Editing a minibinder against a LuxR family regulator

Our target is a two-component transcriptional regulator of the LuxR family.

Target sequence: MLSALIVEDHEESRDWLAGLLEEAFPDIVVESVGTLAGAEAILSVRSFSLALVDISLPDGCGVDLVKSLNRSAQETYVVMATIHDDDGHLFAALQAGAHGYLLKDQPRARLRSQLQGIARGEPPLSPSVARRMLRHFRRMESSAEEVPDLSERETEVLRLLARGFTRTDIAGALGIAASTVATYTKSIYRKLGVSGRAEAALQAARLGVVNSDH

Starting binder: SRARRRFRRKVRELEFALALYERQERRGDEDGGEDVDDATESFLYEALAEAYEAYKAFLAEERRRR

Predicted structure:
């Protein structure tokens, strides 16, 4: 028997979401609560297959409930159902382990289809949420690829700097003058936006230029 | 890392899928037509699911490095 918990502070919104779930899953049993405390109380005595959780609740943030559910042994599929579409809330929900993120201002037919997709292994995420997730992912990817202008030689020098080699050692290893290494180092620092070797080494690790395992 | 490389690849695939979706959405708006077709939408959701799984694996790897 599929069962769902709705955590949403407005009665009209709870009724609306319950109807949506019943349209998506005709045999689903739905319960609803208006607060985080209410959600914690019912979860202490019952399990649910699915939870729709609003972010803004009178006694706190719904993202905290997601964190709590992930720390428990319960296998509840948790979807945020909210009007909040900013990156901060989206990112916090994803990091907390939410399985999906629905924007309640989307057409009802689309929301129903997204919920139905859960049975097919499709995360209930709208295209607008997908764009925001992509922006976030690219920011993390860009942080890892912060060397688009480094030449092959500059990359080699950065790798050796990150491993703790001195300029003289780098020069010897690469078969070039120490003054040439200094030139590369200056260029690397400018391109990475850092002022010293320690910061450069940190960036090299973040960008995947360094393999610390031998 | 392997999780990081997979994440990067899935992000690029998601970007491609989203571009296709958005292109079709714009054409629908210009013609006064309907939403994006089911195949294009399904492709986006598949790419998104895969990118999200790769993201979770990447985060899990970051935690284990401690």
């Amino acid at each position: 028997m599929l069962s769902a918990l709705i955590v949403e502070d407005h009665e009209e919104s709870r009724d609306w979401l319950a109807g949506l779930l019943e349209e998506a899953f005709p045999d689903i049993v739905v319960e609803s609560v208006g607060t985080l405390a209410g959600a914690e109380a019912i979860l202490s005595v019952r399990s649910f297959s699915l939870a729709l959780v609003d972010i803004s609740l009178p006694d706190g943030c719904g993202v905290d409930l997601v964190k709590s559910l992930n720390r428990s042994a319960q296998e509840t599929y948790v979807v945020m159902a909210t009007i909040h579409d900013d990156d901060g809330h989206l990112f916090a929900a994803l990091q907390a382990g939410a399985h999906g993120y629905l924007l309640k201002d989307q057409p009802r037919a689309r929301l129903r289809s997204q919920l139905q997709g859960i049975a097919r292994g499709e995360p209930p995420l709208s295209p607008s949420v997908a764009r925001r997730m992509l922006r976030h992912f690219r920011r993390m990817e860009s942080s890892a690829e912060e060397v688009p202008d480094l030449s092959e030689r500059e990359t080699e020098v950065l790798r050796l700097l990150a491993r703790g080699f001195t300029r003289t050692d780098i020069a010897g290893a690469l078969g070039i003058a120490a003054s040439t290494v200094a030139t590369y180092t200056k260029s690397i620092y400018r391109k990475l936006g850092v002022s010293g070797r320690a910061e450069a080494a940190l960036q090299a690790a973040r960008l995947g230029v360094v393999n610390s395992d031998h | 890392s392997r999780a990081r490389r997979r994440f990067r690849r899935k992000v690029r695939e998601l970007e491609f899928a989203l571009a296709l979706y958005e292109r079709q959405e714009r054409r629908g708006d210009e013609d006064g037509g309907e939403d994006v077709d089911d195949a294009t939408e399904s492709f986006l959701y598949e790419a998104l699911a895969e990118a999200y799984e790769a993201y979770k694996a990447f985060l899990a790897e970051e935690r284990r490095r401690r």

Every structure and outcome here is a computed prediction, with no measured affinity behind it.

1. We begin with p.Tyr45Leu, which is predicted to strengthen binding. On the binder's second helix, Tyr45 lies against target Glu122, whereas leucine meets target Pro127, plausibly a better partner for a nonpolar side chain. The binder also shifts, bringing its Leu44 onto target Ala130. This variant becomes the parent sequence, on which we build.

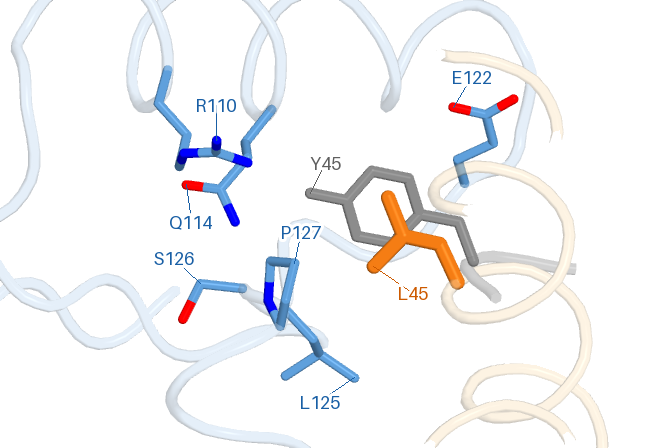
Here is p.Tyr45Leu near target Glu122 and Pro127, with the old side chain gray, the new one orange and target residues blue. Each close-up shows one of several predicted models, with close polar atoms joined by dashes; the description keeps to bonds found in a majority of the models.

2. Next, p.Glu22Ala + p.Tyr55Asn scores below the parent sequence. Alanine removes the first helix's salt bridge to target Arg131. On the second helix, asparagine still touches target Phe137 but lacks tyrosine's hydrogen bond to target His136. Either loss could matter, and neither edit is kept.

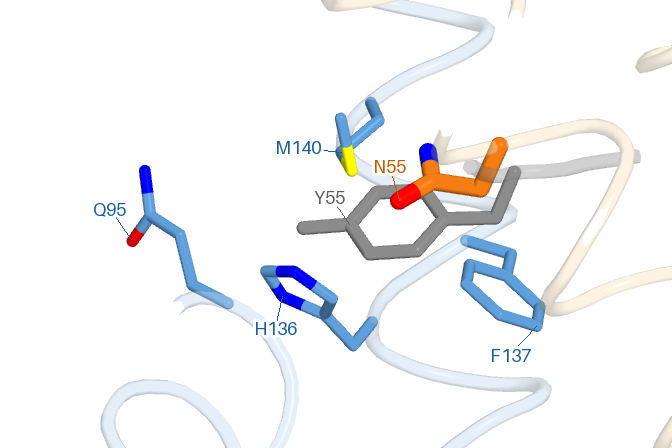
The p.Tyr55Asn site appears with target His136, Phe137 and Met140.

3. The variant p.Arg4Ala + p.Phe7Tyr + p.Glu15Lys ranks far lower. It has no reliable pose, so we can only reason from the old first-helix contacts: Arg4 hydrogen-bonds to the backbone of target Ala144, Phe7 rests on target Phe137, and Glu15 pairs with target Arg138. Lysine may turn that last attraction into repulsion.

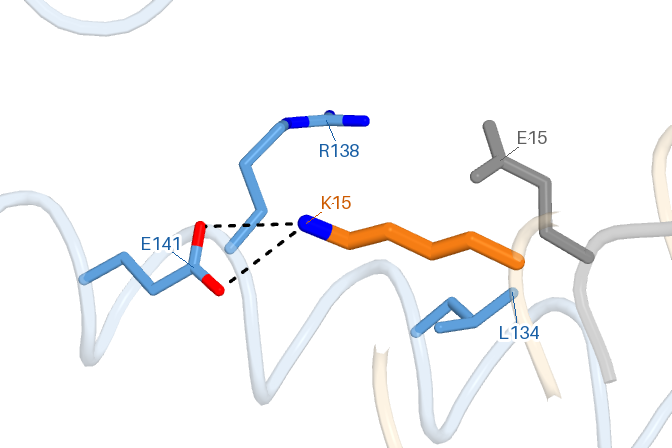
We see p.Glu15Lys with target Leu134, Arg138 and Glu141.

4. With p.Glu15Arg + p.Leu44Arg, binding is predicted to weaken sharply. Again the binder cannot be placed with confidence. A positive charge replaces the partner of target Arg138, and another replaces a leucine covering nonpolar target Pro127 and Ala130. Both are plausible mismatches.

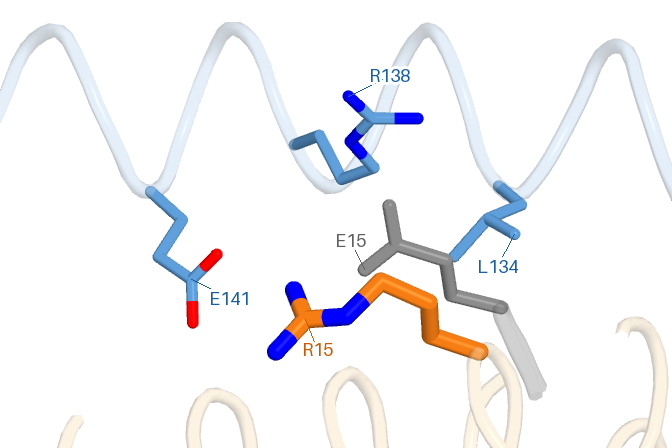
Target Leu134, Arg138 and Glu141 are drawn around p.Glu15Arg.

5. The combination p.Arg4Lys + p.Phe7Val + p.Leu48Phe is predicted to diminish binding. Phenylalanine keeps the second helix's contacts with target Leu125, Ala130 and Met133 and adds Val129. However, the pose moves, and binder positions 4 and 7 lose their steady hold. Extra bulk at 48 or the lost first-helix contacts could be responsible.

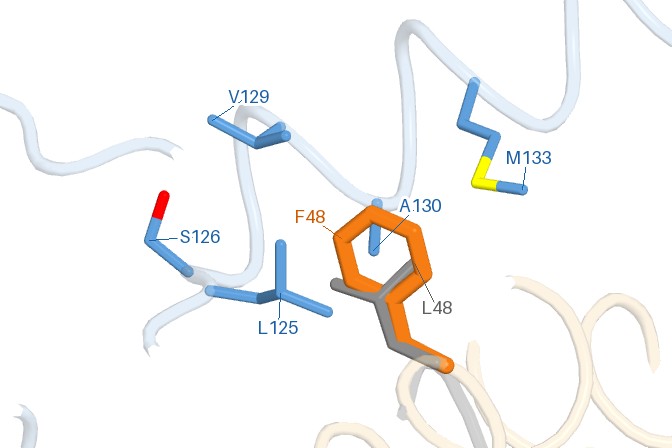
This is p.Leu48Phe near target Leu125, Val129, Ala130 and Met133, with the old binder overlaid on the new pose.

6. Now p.Leu14Phe + p.Glu15Lys scores far below the parent sequence. Binder Leu14 lies on target Leu134 and Phe137 beforehand, and no dependable pose emerges afterward. All three variants so far with a positive residue at 15 fare this way, which implicates charge reversal opposite target Arg138, although none tests it alone.

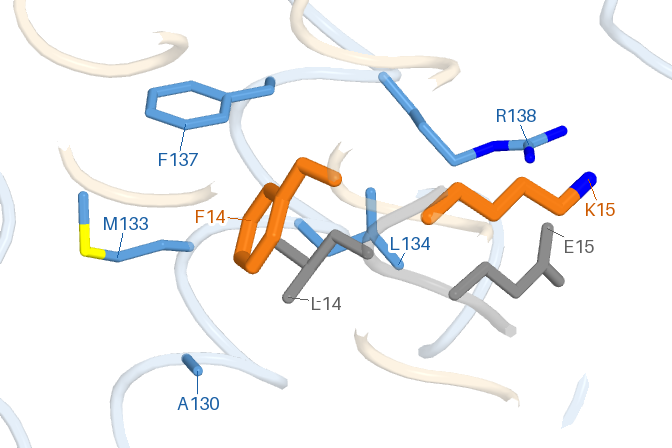
The edits p.Leu14Phe + p.Glu15Lys appear beside target Leu134, Phe137 and Arg138.

7. On its own, p.Leu48Ala is predicted to boost binding. Alanine gives up target Leu125 and Met133, keeping only Ala130, while binder Tyr55 gains target Leu94 and Met140. Perhaps a small side chain lets the second helix settle more comfortably, which would also fit the phenylalanine result. We carry Ala48 forward.

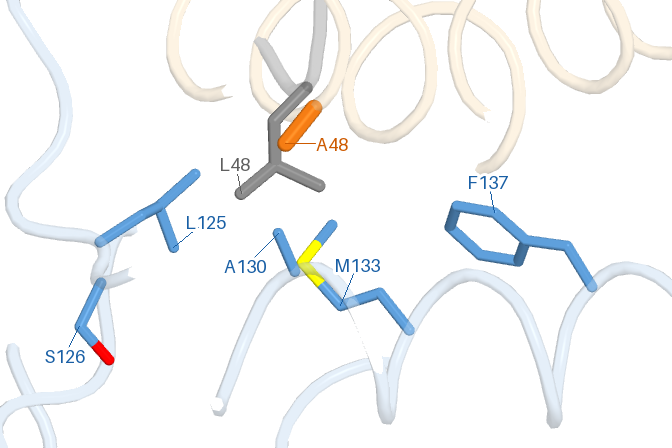
Target Leu125, Ala130 and Met133 surround p.Leu48Ala.

8. The variant p.Arg8Gln + p.Leu18Thr + p.Glu41Gln ranks lower. Gln8 makes fuller contact with target Glu141, but the shorter Thr18 on the first helix no longer reaches target Arg131, and neutral Gln41 on the second loses the salt bridge to target Arg110. We cannot separate these effects, and the parent sequence stays.

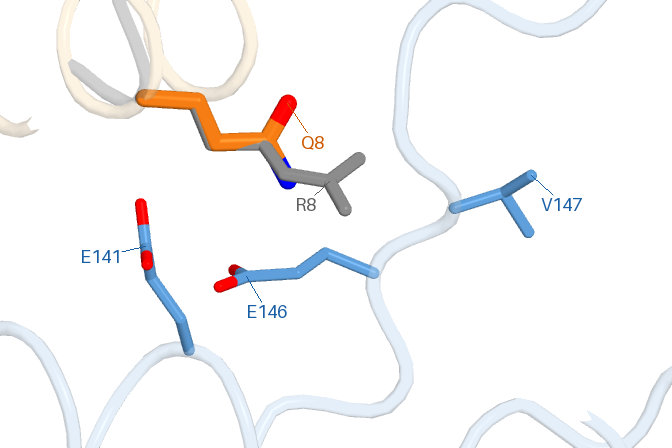
We see p.Arg8Gln near target Glu141, with the old binder laid over the new pose.

9. The pair p.Arg8Ala + p.Tyr52Leu scores above the parent sequence and replaces it. Binder position 8 only grazes target Glu141, before and after. On the second helix, Leu52 keeps target Leu94 but sheds tyrosine's other contacts, including a hydrogen bond to the backbone of target Ala98. The contacts do not explain this gain.

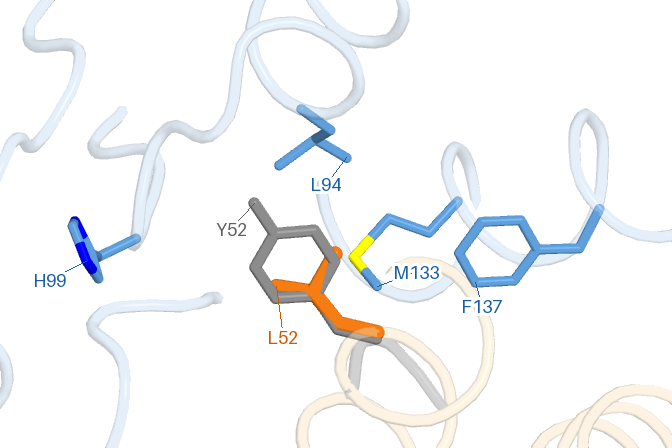
Here p.Tyr52Leu is drawn with target Leu94, His99 and Met133, the old binder superimposed on the new pose.

10. Together, p.Leu18Met + p.Glu46Arg + p.Lys56Trp are predicted to strengthen binding. Flexible Met18 adds target Ala130 to Arg131 and Leu134. Position 46, previously without a steady partner, now hydrogen-bonds to the backbone of target Arg120. Trp56 trades a backbone hydrogen bond with target Ala98 for one with Leu94, and spreads its ring over target Gly97, Ala98 and His99. Any of these could help, and all are kept.

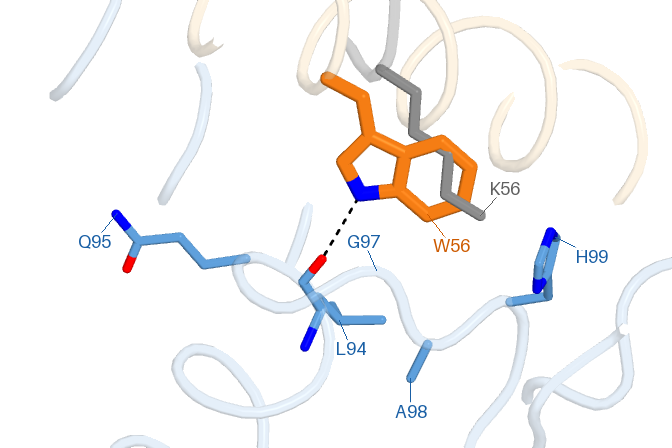
The p.Lys56Trp site is shown with target Leu94, Gly97, Ala98 and His99.

11. Next, p.Ala8Arg + p.Arg12Asn + p.Leu14Phe ranks higher. Along the first helix, restored Arg8 forms a salt bridge with target Glu141, and Asn12 hydrogen-bonds to target Arg138 where arginine merely brushed Glu141. Phe14 extends from target Leu134 onto Ala130, Met133 and Phe137, a nonpolar patch suited to a ring. That casts further suspicion on Lys15 in variant 6. All three edits enter the parent sequence.

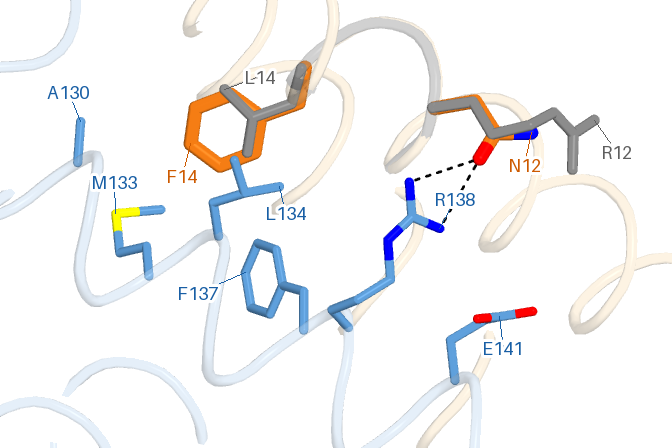
We see p.Leu14Phe + p.Arg12Asn with target Met133, Leu134, Phe137 and Arg138.

12. With p.Arg4Tyr + p.Glu15Tyr + p.Ala51Met, predicted binding weakens. The pose shifts, Tyr4 loses the hydrogen bond to target Ala144, and Met51 touches target Phe137 just as alanine does. Tyr15 reaches target Ala205 and Val210 but forfeits the salt bridge to Arg138. The added packing may not make up for the lost polar bonds.

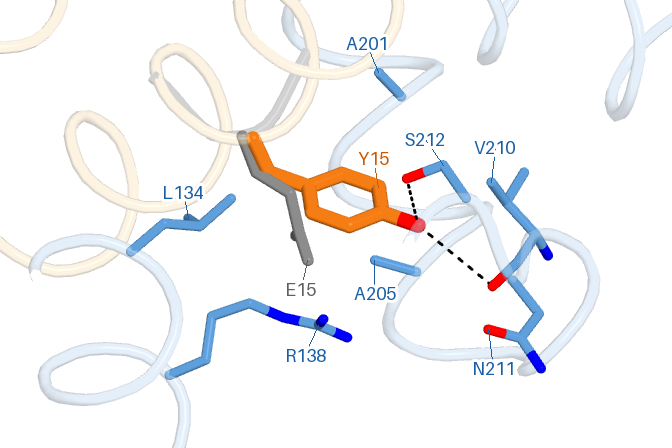
This is p.Glu15Tyr with target Arg138, Ala205 and Val210, the old binder overlaid on the new pose.

13. The single edit p.Asp38Glu scores about level with the parent sequence. Aspartate at this second-helix position has no steady target contact, and the longer glutamate only skims target Arg120, probably too little to matter. Asp38 stays.

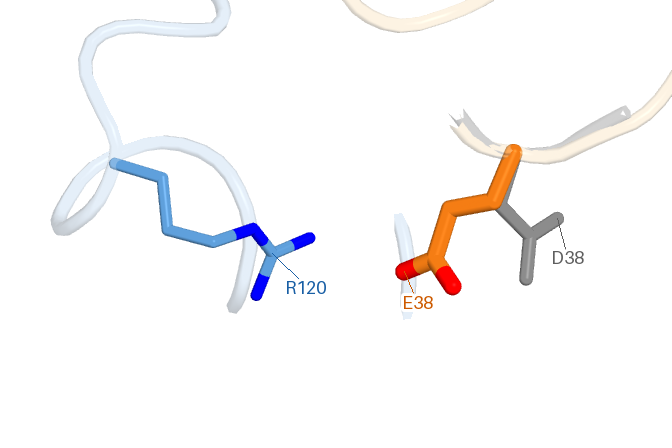
Target Arg120 is drawn beside p.Asp38Glu.

14. The variant p.Val11Thr + p.Glu22Asp + p.Glu62Arg leaves predicted binding essentially unchanged. On the first helix, Thr11 keeps target Arg138 but loses Phe137, and Asp22 preserves the salt bridge to target Arg131, suggesting that charge matters more than length there. Near the binder's end, position 62 gains only glancing contact with target Met140 and Ser143. Nothing is carried forward.

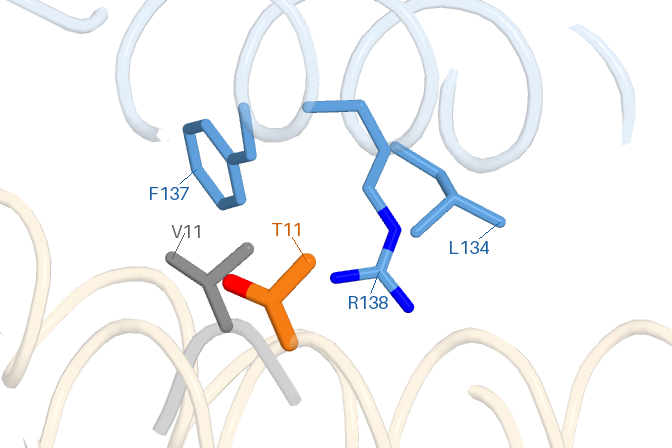
Here p.Val11Thr appears with target Leu134, Phe137 and Arg138.

15. For p.Val11Thr + p.Glu41Arg + p.Leu44Met, the ranking hardly moves. Thr11 again loses target Phe137, and Met44 exchanges target Pro127 for Ala130. Arg41 gives up the salt bridge to target Arg110, so that bridge looks dispensable unless the other edits compensate. We retain the parent sequence.

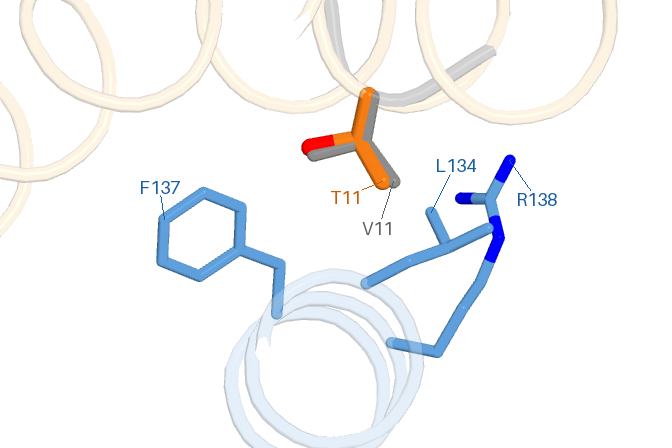
Target Phe137 and Arg138 accompany p.Val11Thr, with the old binder laid over the new pose.

16. The pair p.Tyr21Asn + p.Glu22Arg is predicted to diminish binding. On the first helix, asparagine loses most of tyrosine's contact with target Pro127, and Arg22 puts a positive charge beside target Arg131 in place of a salt bridge. Lost packing and repulsion could both contribute, and neither edit is kept.

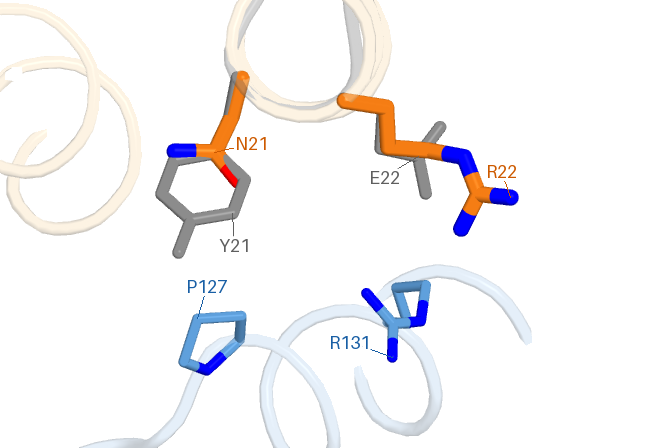
We see p.Tyr21Asn + p.Glu22Arg near target Pro127 and Arg131, the old binder superimposed on the new pose.

The best design overall is variant 11, which ranks far higher than the start and has a confidently predicted interface. It carries p.Arg12Asn + p.Leu14Phe + p.Leu18Met + p.Tyr45Leu + p.Glu46Arg + p.Leu48Ala + p.Tyr52Leu + p.Lys56Trp.

Final binder: SRARRRFRRKVNEFEFAMALYERQERRGDEDGGEDVDDATESFLLRAAAEALEAYWAFLAEERRRR

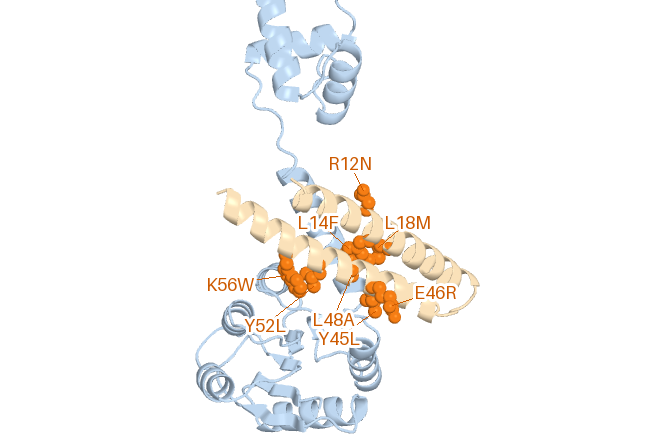
The whole final complex shows the target in pale blue, the binder in pale orange and side chains that differ from the start as orange spheres.

So what does this target want? The predictions favor a nonpolar face shared between two helices. On the first, binder Phe7, Phe14 and Met18 cover the target helix around Ala130, Leu134 and Phe137, while Tyr21 meets target Pro127. On the second, Leu45 lies by target Leu125, Leu52 and Trp56 cover the region of target Leu94 and His99, and Tyr55 engages target His136 and Phe137. Leucine at 45 and a small alanine at 48 are the only gains isolated by single edits; the rest come in groups.

Around that face, the predictions favor complementary polar partners: above all Glu15 opposite target Arg138, then an acid at 22 opposite target Arg131. With less direct support, they favor Arg8 by target Glu141, Asn12 by target Arg138, and arginines at 4 and 46 bonding to the target backbone. They argue against a positive charge at 15 and, more tentatively, against one at 22 or 44, a bulky ring at 48, or shrinking the aromatic side chains at 7, 21 and 55.